Designing a minibinder against a bacterial acyl carrier protein

The target was the acyl carrier protein of a candidate division NC10 bacterium: MQAMKEQYSPMADGGTSYETILKDIFARLEPHAKSGRELSESTDLNRDLNLDSLAVMELMFELEDRFNISVPMNLLPEVSTIGDLAKLVQRIEARRR

The starting design was an 84-residue minibinder: SSNDLREEVIDEALGFMRELEYEAEEENEGLSIEDIREIKRFFLEELRAFLEEIEEDDPDEEEVEEKFEELKEKLEEYIAEKLQ

The two are predicted to dock like this:
Amino acid sequence: MQAMKEQYSPMADGGTSYETILKDIFARLEPHAKSGRELSESTDLNRDLNLDSLAVMELMFELEDRFNISVPMNLLPEVSTIGDLAKLVQRIEARRR
Amino acid sequence: SSNDLREEVIDEALGFMRELEYEAEEENEGLSIEDIREIKRFFLEELRAFLEEIEEDDPDEEEVEEKFEELKEKLEEYIAEKLQ
């Protein structure tokens, strides 16, 4: 019964929306943004923000704590942009709940 | 210099951790989400300390390999304690 109450992306079910996750990631990455450059869903973590694999893993762990999830490490290579990361976090949270 | 070695170490460490994550889930009735996050956090802290040591000391390749084996042993022991 309780496991069936855990919902995925819908706002009405108390799940975390893509936009909410995206805003959280933007806030965490703001210090890495180059002067005068805005962050967007298409911002590449490595190419645009110079985050290496370790830094991306650190960011993922912060999001795991924030959203109470554990992201299988074999999925990290799928992440290139901020949008990719937000979608992955949302997908995992929806399944874990 | 140490940038290339740093990336190689990170890649090997992530690969090793992925293997351990898979084995822990498959063989041992599963760890809790909190256990898995603690294991990952422990690994991150140890890996970061190892990478800082490499940057400061600029050790030769053999010394790096020896210390990396020690890191892997520490992680295996940590996971084993969680499974008891």

The target's site combined a hydrophobic patch (L54, M57, F61, M73), acidic side chains (D52, E58, E64, D65) and a loop from N68 to P72. The binder laid its first two helices against it. Each effect reported here rests on how a structure prediction rated the interface, so structures and outcomes alike were computed, not measured. All binder residues named below are numbered 51 or lower, and all target residues 52 or higher. Each mutant was made from the running best and compared with it.

The first mutant was I33->V, in helix 2, where isoleucine had touched the target's I69 and R96. It was predicted to be harmless but no better, and was set aside. Valine kept I69 and traded R96 for S70, suggesting that a smaller hydrophobic group could cover this loop too.

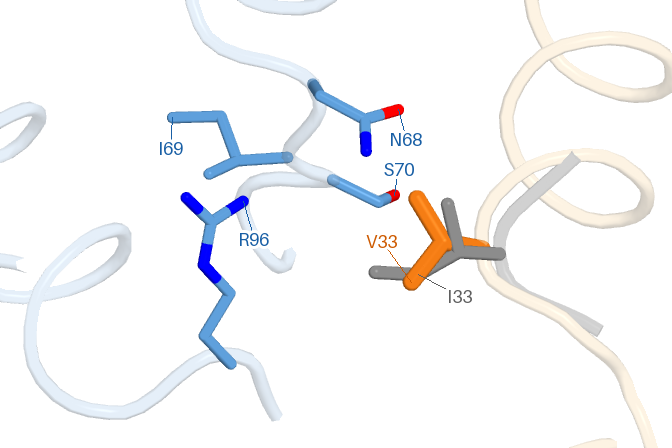
I33->V near target N68, I69, S70 and R96, with the old side chain gray, the new one orange and target residues blue. In every panel, a dashed line is a polar contact in that particular model; only those that persist from model to model count as bonds in the text.

A24->L enlarged a helix 1 residue that had no consistent contact with the target. The predicted effect was neutral, and alanine stayed. Leucine found no partner either, which probably explains why its extra bulk bought nothing.

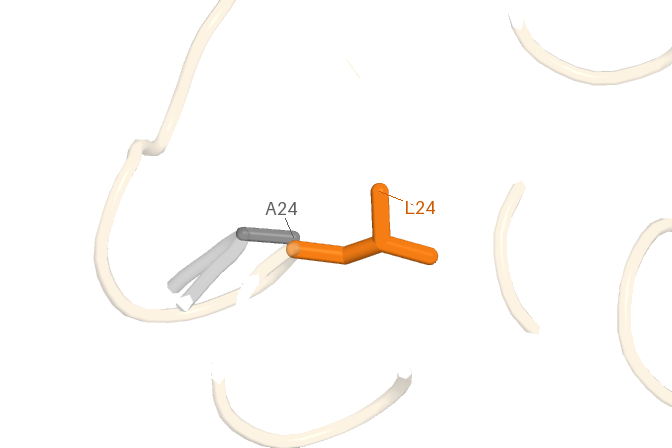
A24->L, with no target residue near enough to draw.

R18->A shortened a helix 1 arginine that had rested against the target's M73 and N74. This was predicted to be helpful, and the mutant became the running best. Alanine touched the same residues, so the contacts did not explain the gain. Perhaps a long, charged side chain was costly where it formed no salt bridge.

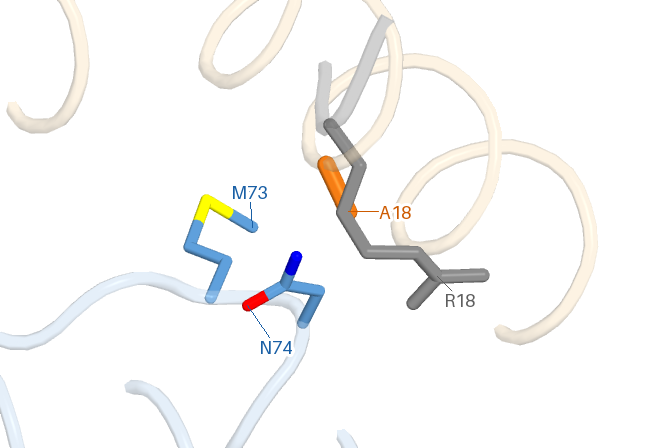
R18->A beside target M73 and N74.

L14->Y replaced a helix 1 leucine lying against the target's S53 and M57. The substitution came out as harmless in the prediction, without a gain, and was not kept. Tyrosine reached M57, M73, L76 and P77 and hydrogen-bonded to the M73 backbone, while the binder's A18 lost M73. A wider reach did not by itself make a better design.

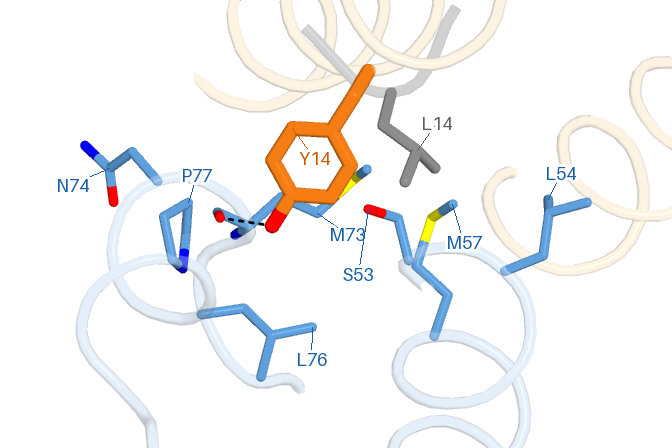
L14->Y among target S53, L54, M57, M73, N74, L76 and P77.

R37->H changed a helix 2 arginine that had touched the target's E64, formed a salt bridge with D65 and hydrogen-bonded to N68. Predicted to be helpful, it joined A18 in the running best. Histidine stayed against E64 and hydrogen-bonded to D65 and the I69 backbone. Elsewhere, binder L14, I33 and K40 gained packing against L76, N68 and E64, respectively. The compact ring may have let the helices settle while preserving a polar link to D65.

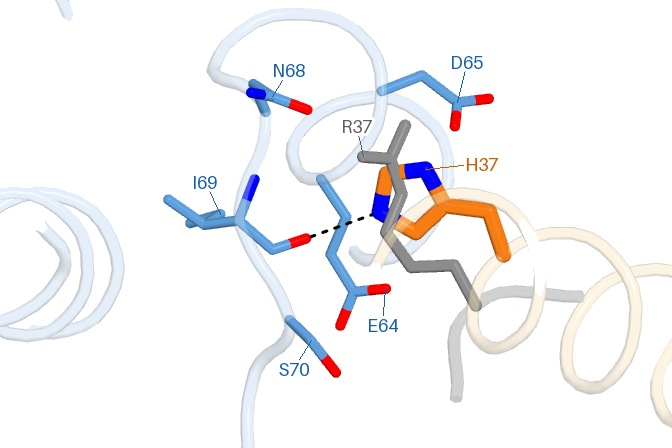
R37->H with target E64, D65, N68, I69 and S70.

R6->M/E21->K altered helix 1 twice. R6 had formed a salt bridge with the target's D52, while E21 had touched P72 and M73 and hydrogen-bonded to the M73 backbone. The pair was predicted to be harmful and was dropped. Neither new residue held a contact, and the binder's I10 came away from L54. Either lost polar interaction could have been responsible.

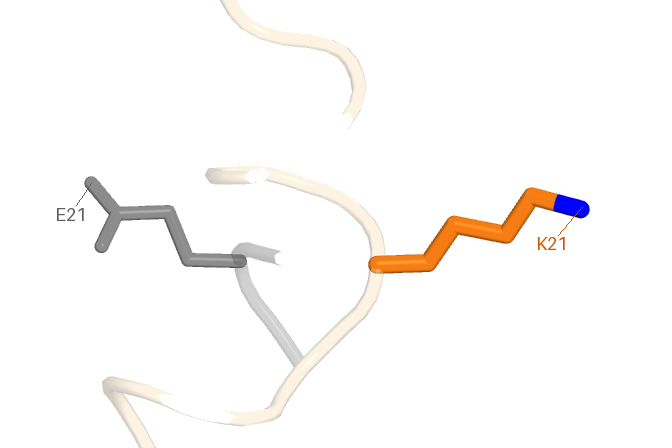
E21->K, with the old binder overlaid on the new pose and no target residue near enough to draw.

F43->V was made in helix 2, where the ring had lain against the target's M57, F61 and M73. The prediction marked it as very harmful, so F43 remained. Valine made no lasting contact, and the binder's L47 and R48 lost L54. It was probably too short to fill the space over the hydrophobic patch.

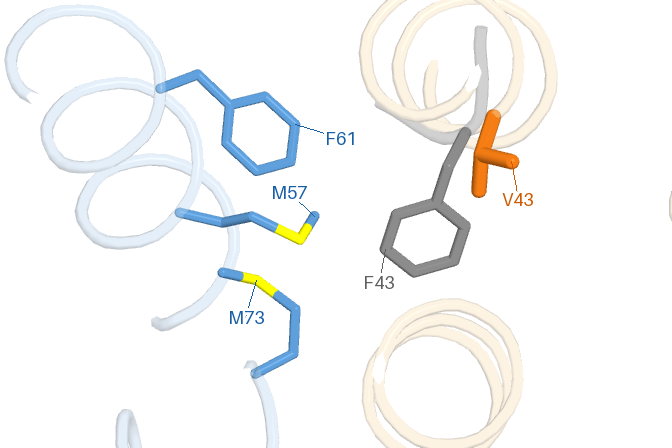
F43->V facing target M57, F61 and M73.

K40->S/L44->M changed two helix 2 residues. K40 had touched the target's F61, E64 and M73, formed a salt bridge with E64, and hydrogen-bonded to S70 and the V71 backbone. L44 had covered L54, E58 and F61. This mutant was predicted to be strongly harmful and was discarded. Serine retained only F61, and methionine exchanged E58 for M57. Losing the lysine's polar network was a plausible cause, though this mutant alone could not apportion the damage.

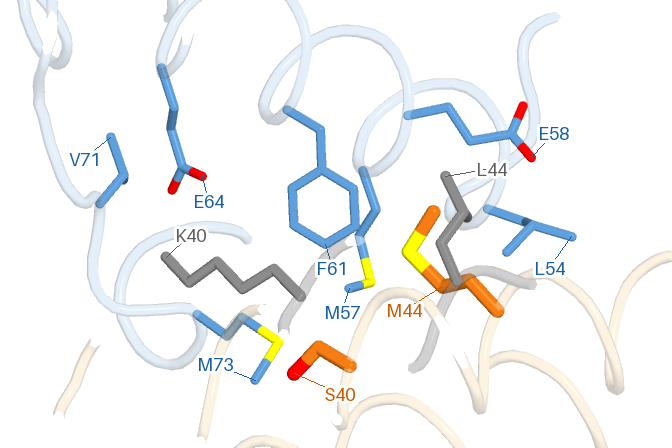
K40->S/L44->M with target L54, M57, E58, F61, E64, V71 and M73.

I33->S put a small polar residue where isoleucine now leaned on the target's N68 and I69. A harmful effect was predicted, and I33 stayed. Serine had no stable contact, and the binder's H37 lost both E64 and its bond to the I69 backbone. Since valine had been tolerated, the loop seemed to need some hydrophobic bulk here.

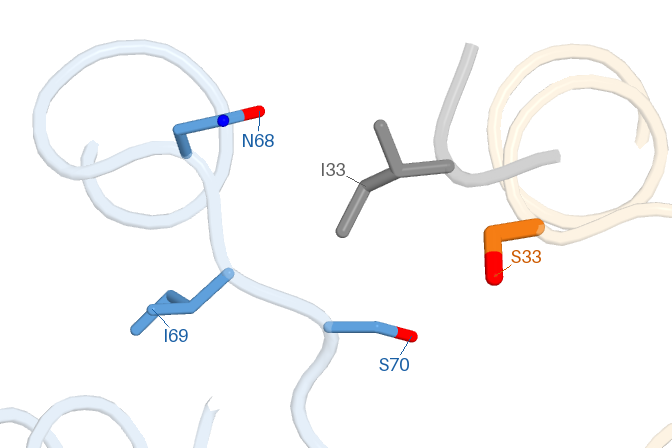
I33->S beside target N68, I69 and S70.

L44->F exchanged the leucine over the target's L54, E58 and F61 for an aromatic ring. It was predicted to be very harmful and went no further. Phenylalanine kept those partners and added M57, but the binder's F43 lost M57 and I10 lost L54. The ring may have crowded its neighbors off the patch.

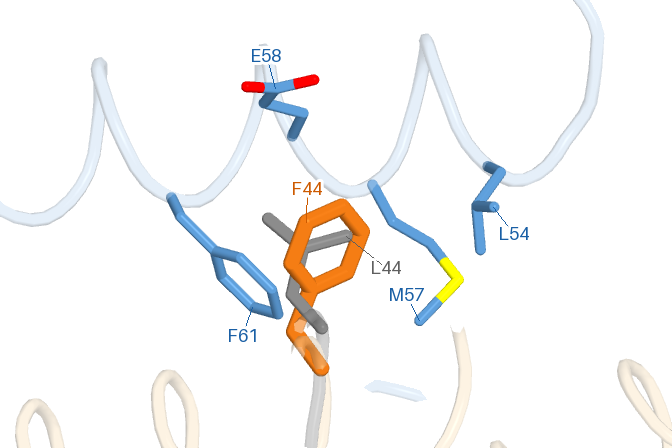
L44->F over target L54, M57, E58 and F61.

H37->Y replaced the histidine that touched the target's E64 and bonded to D65 and the I69 backbone. The computed effect was harmful, leaving H37 in place. Tyrosine touched all three and bonded to the E64 and I69 backbones, but the D65 hydrogen bond disappeared and the binder's F43 lost F61. Like arginine, it may have been too long for the best fit.

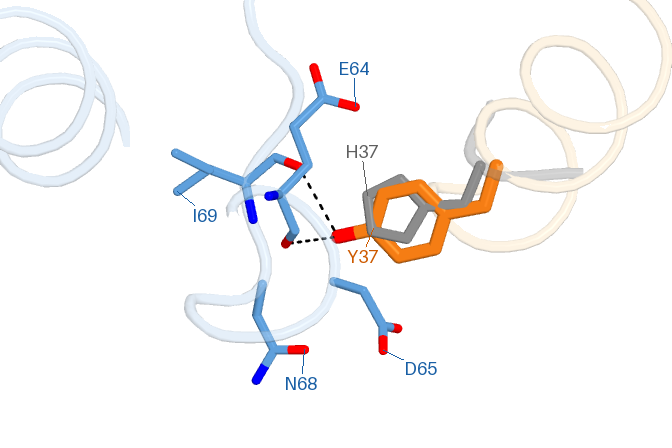
H37->Y with target E64, D65, N68 and I69.

I33->G/K40->V changed both the isoleucine on the target's N68 and I69 and the lysine bonded to E64, S70 and V71. Together they were predicted to be severely harmful, and neither was kept. Glycine had no steady partner, and valine touched only F61 and M73. Both substitutions removed contacts with the target's loop, so both may have contributed.

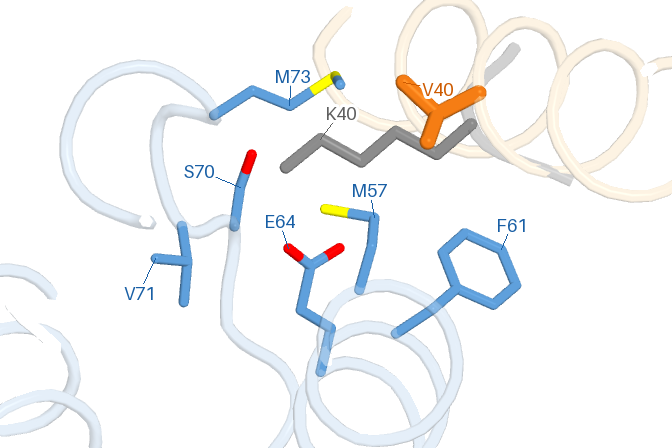
K40->V among target M57, F61, E64, S70, V71 and M73.

I33->Q/R41->Y changed that same isoleucine along with a helix 2 arginine salt-bridged to the target's D65. The combination was very harmful by prediction and was rejected. Glutamine only grazed S70, while tyrosine touched F61 and D65 and hydrogen-bonded to D65 and the F61 backbone. These additions apparently could not offset the lost charge pair, the lost loop packing, or both.

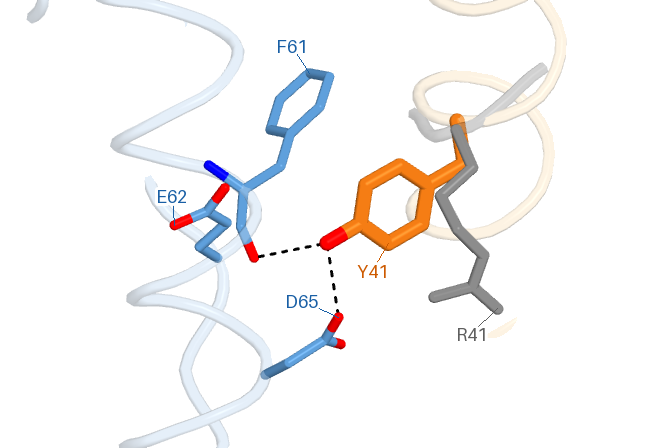
R41->Y near target F61, E62 and D65.

I10->V/L44->F trimmed a helix 1 isoleucine on the target's S53 and L54 and again replaced the leucine over L54, E58 and F61. A strongly harmful effect was predicted, and the running best stood. Valine just brushed S53, and phenylalanine again added M57. Because L44->F had been so damaging alone, little could be inferred about valine.

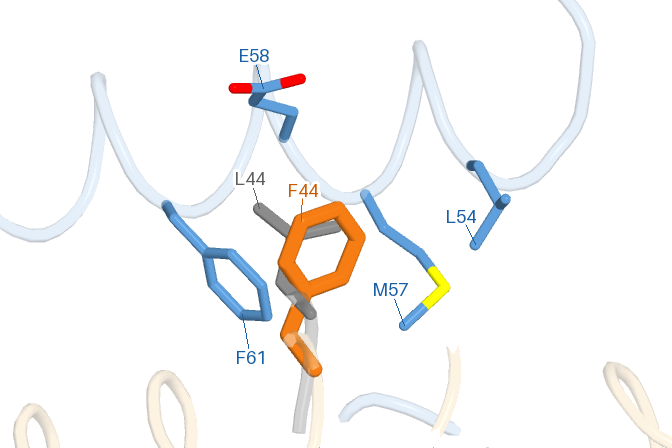
L44->F in the double mutant, with target L54, M57, E58 and F61.

L14->I/E29->I changed a leucine that by now touched the target's M57, M73, L76 and P77, plus a binder loop glutamate with no regular target contact. The pair was predicted to be helpful and was carried into the running best. I14 touched only M57 and M73, and I29 found no partner, so the contacts offered no clear explanation. A better fit at position 14 or one less negative charge near an acidic target might have mattered, but neither substitution was tested alone.

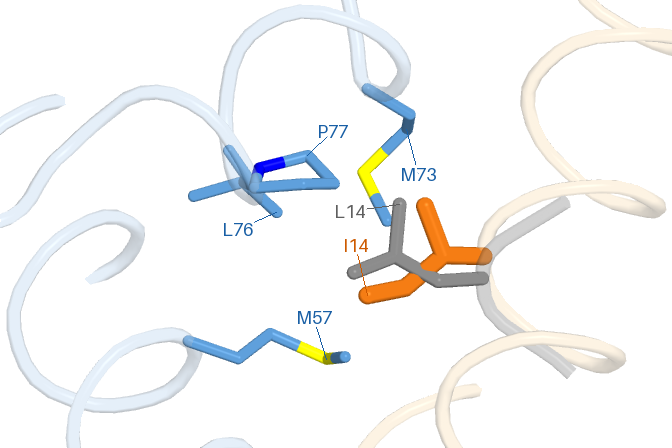
L14->I beside target M57, M73, L76 and P77.

L47->N/R48->T altered two helix 2 residues resting on the target's L54, with R48 also salt-bridged to E58. The prediction found this very harmful, and both were left as before. Asparagine still touched L54, threonine scarcely did, and the salt bridge was gone. Poorer hydrophobic cover for L54 and the lost charge pair were both plausible causes.

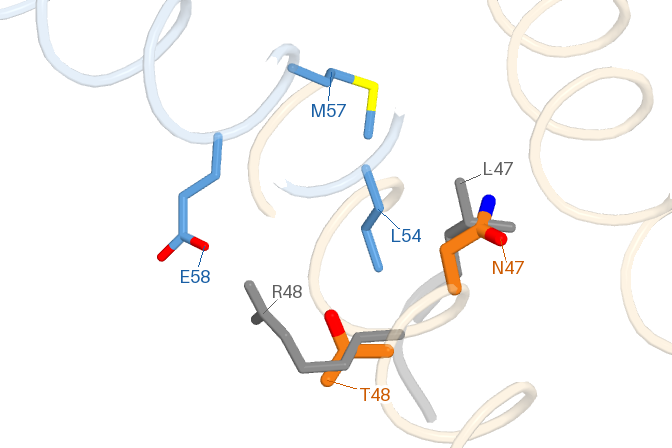
L47->N/R48->T near target L54, M57 and E58.

R48->K changed only the arginine that touched the target's L54 and paired with E58. It was predicted to be harmless, though without benefit, so R48 was retained. Lysine reproduced both interactions, suggesting that either long, positive side chain could serve.

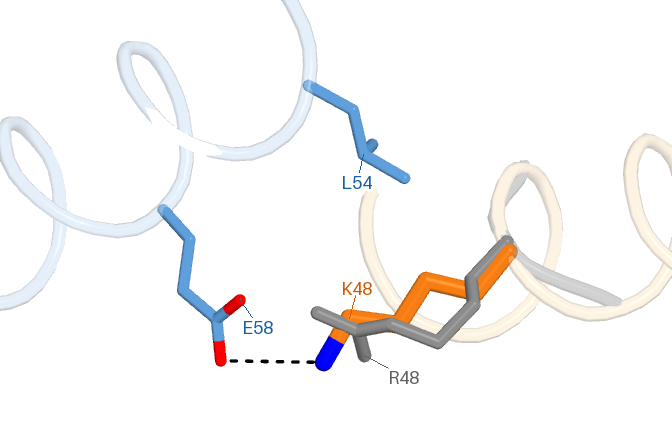
R48->K with target L54 and E58.

K40->S, now alone, shortened the lysine that lay across the target's F61 and M73 and bonded to E64, S70 and V71. It was predicted to be highly harmful and was not adopted. Serine touched only F61, and the binder's I33 lost N68 and I69. This substitution thus sufficed for a large loss without L44->M, probably because serine could not reach the lysine's polar partners.

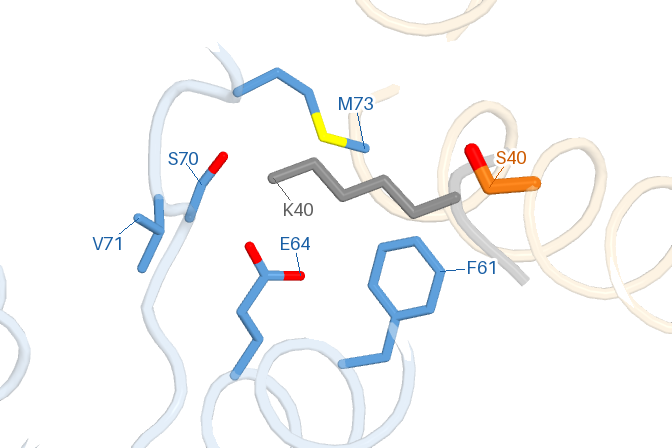
K40->S facing target F61, E64, S70, V71 and M73.

K40->F put a large nonpolar ring in place of the same lysine, with its bonds to the target's E64, S70 and V71. The predicted result was very harmful, and K40 stayed. Phenylalanine still lay against F61, E64 and M73 but made none of the polar bonds. Bulk evidently could not stand in for the charged amino group.

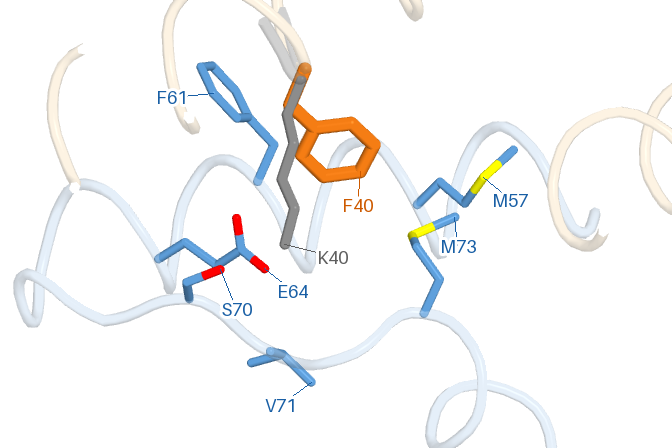
K40->F among target M57, F61, E64, S70, V71 and M73.

The overall best design carried R18->A/R37->H/L14->I/E29->I. It was predicted to be far better than the start, with a confidently modelled interface.

Its sequence was: SSNDLREEVIDEAIGFMAELEYEAEEENIGLSIEDIHEIKRFFLEELRAFLEEIEEDDPDEEEVEEKFEELKEKLEEYIAEKLQ

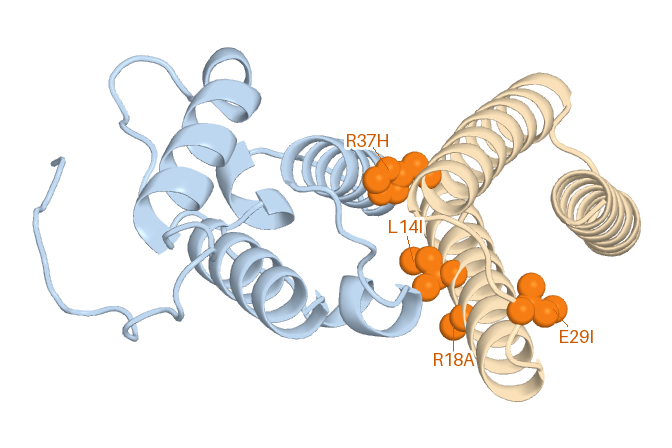
The final complex, with the target pale blue, the binder pale orange and side chains that differ from the start as orange spheres.

For this target, the predictions favored a binder whose second helix covered the hydrophobic patch and met the surrounding acids with positive or hydrogen-bonding side chains. The clearest preferences on the binder were lysine at 40, linking target E64, S70 and V71, phenylalanine at 43, spanning M57, F61 and M73, and leucine rather than phenylalanine at 44. Histidine did better than arginine or tyrosine at 37, isoleucine or valine suited 33, arginine or lysine suited 48, and alanine did better than arginine at 18. Support for R6, I14, E21, I29, R41 and L47 was less direct, coming from paired substitutions.

The predictions disfavored shrinking the hydrophobic anchor at 43, making 33 polar, and giving up the salt bridges of the best design. They also gave no reward for new aromatic bulk at 14, 37, 40 or 44, even where it added contacts. What they favored was a side chain matched in size and polarity to the piece of target it faced.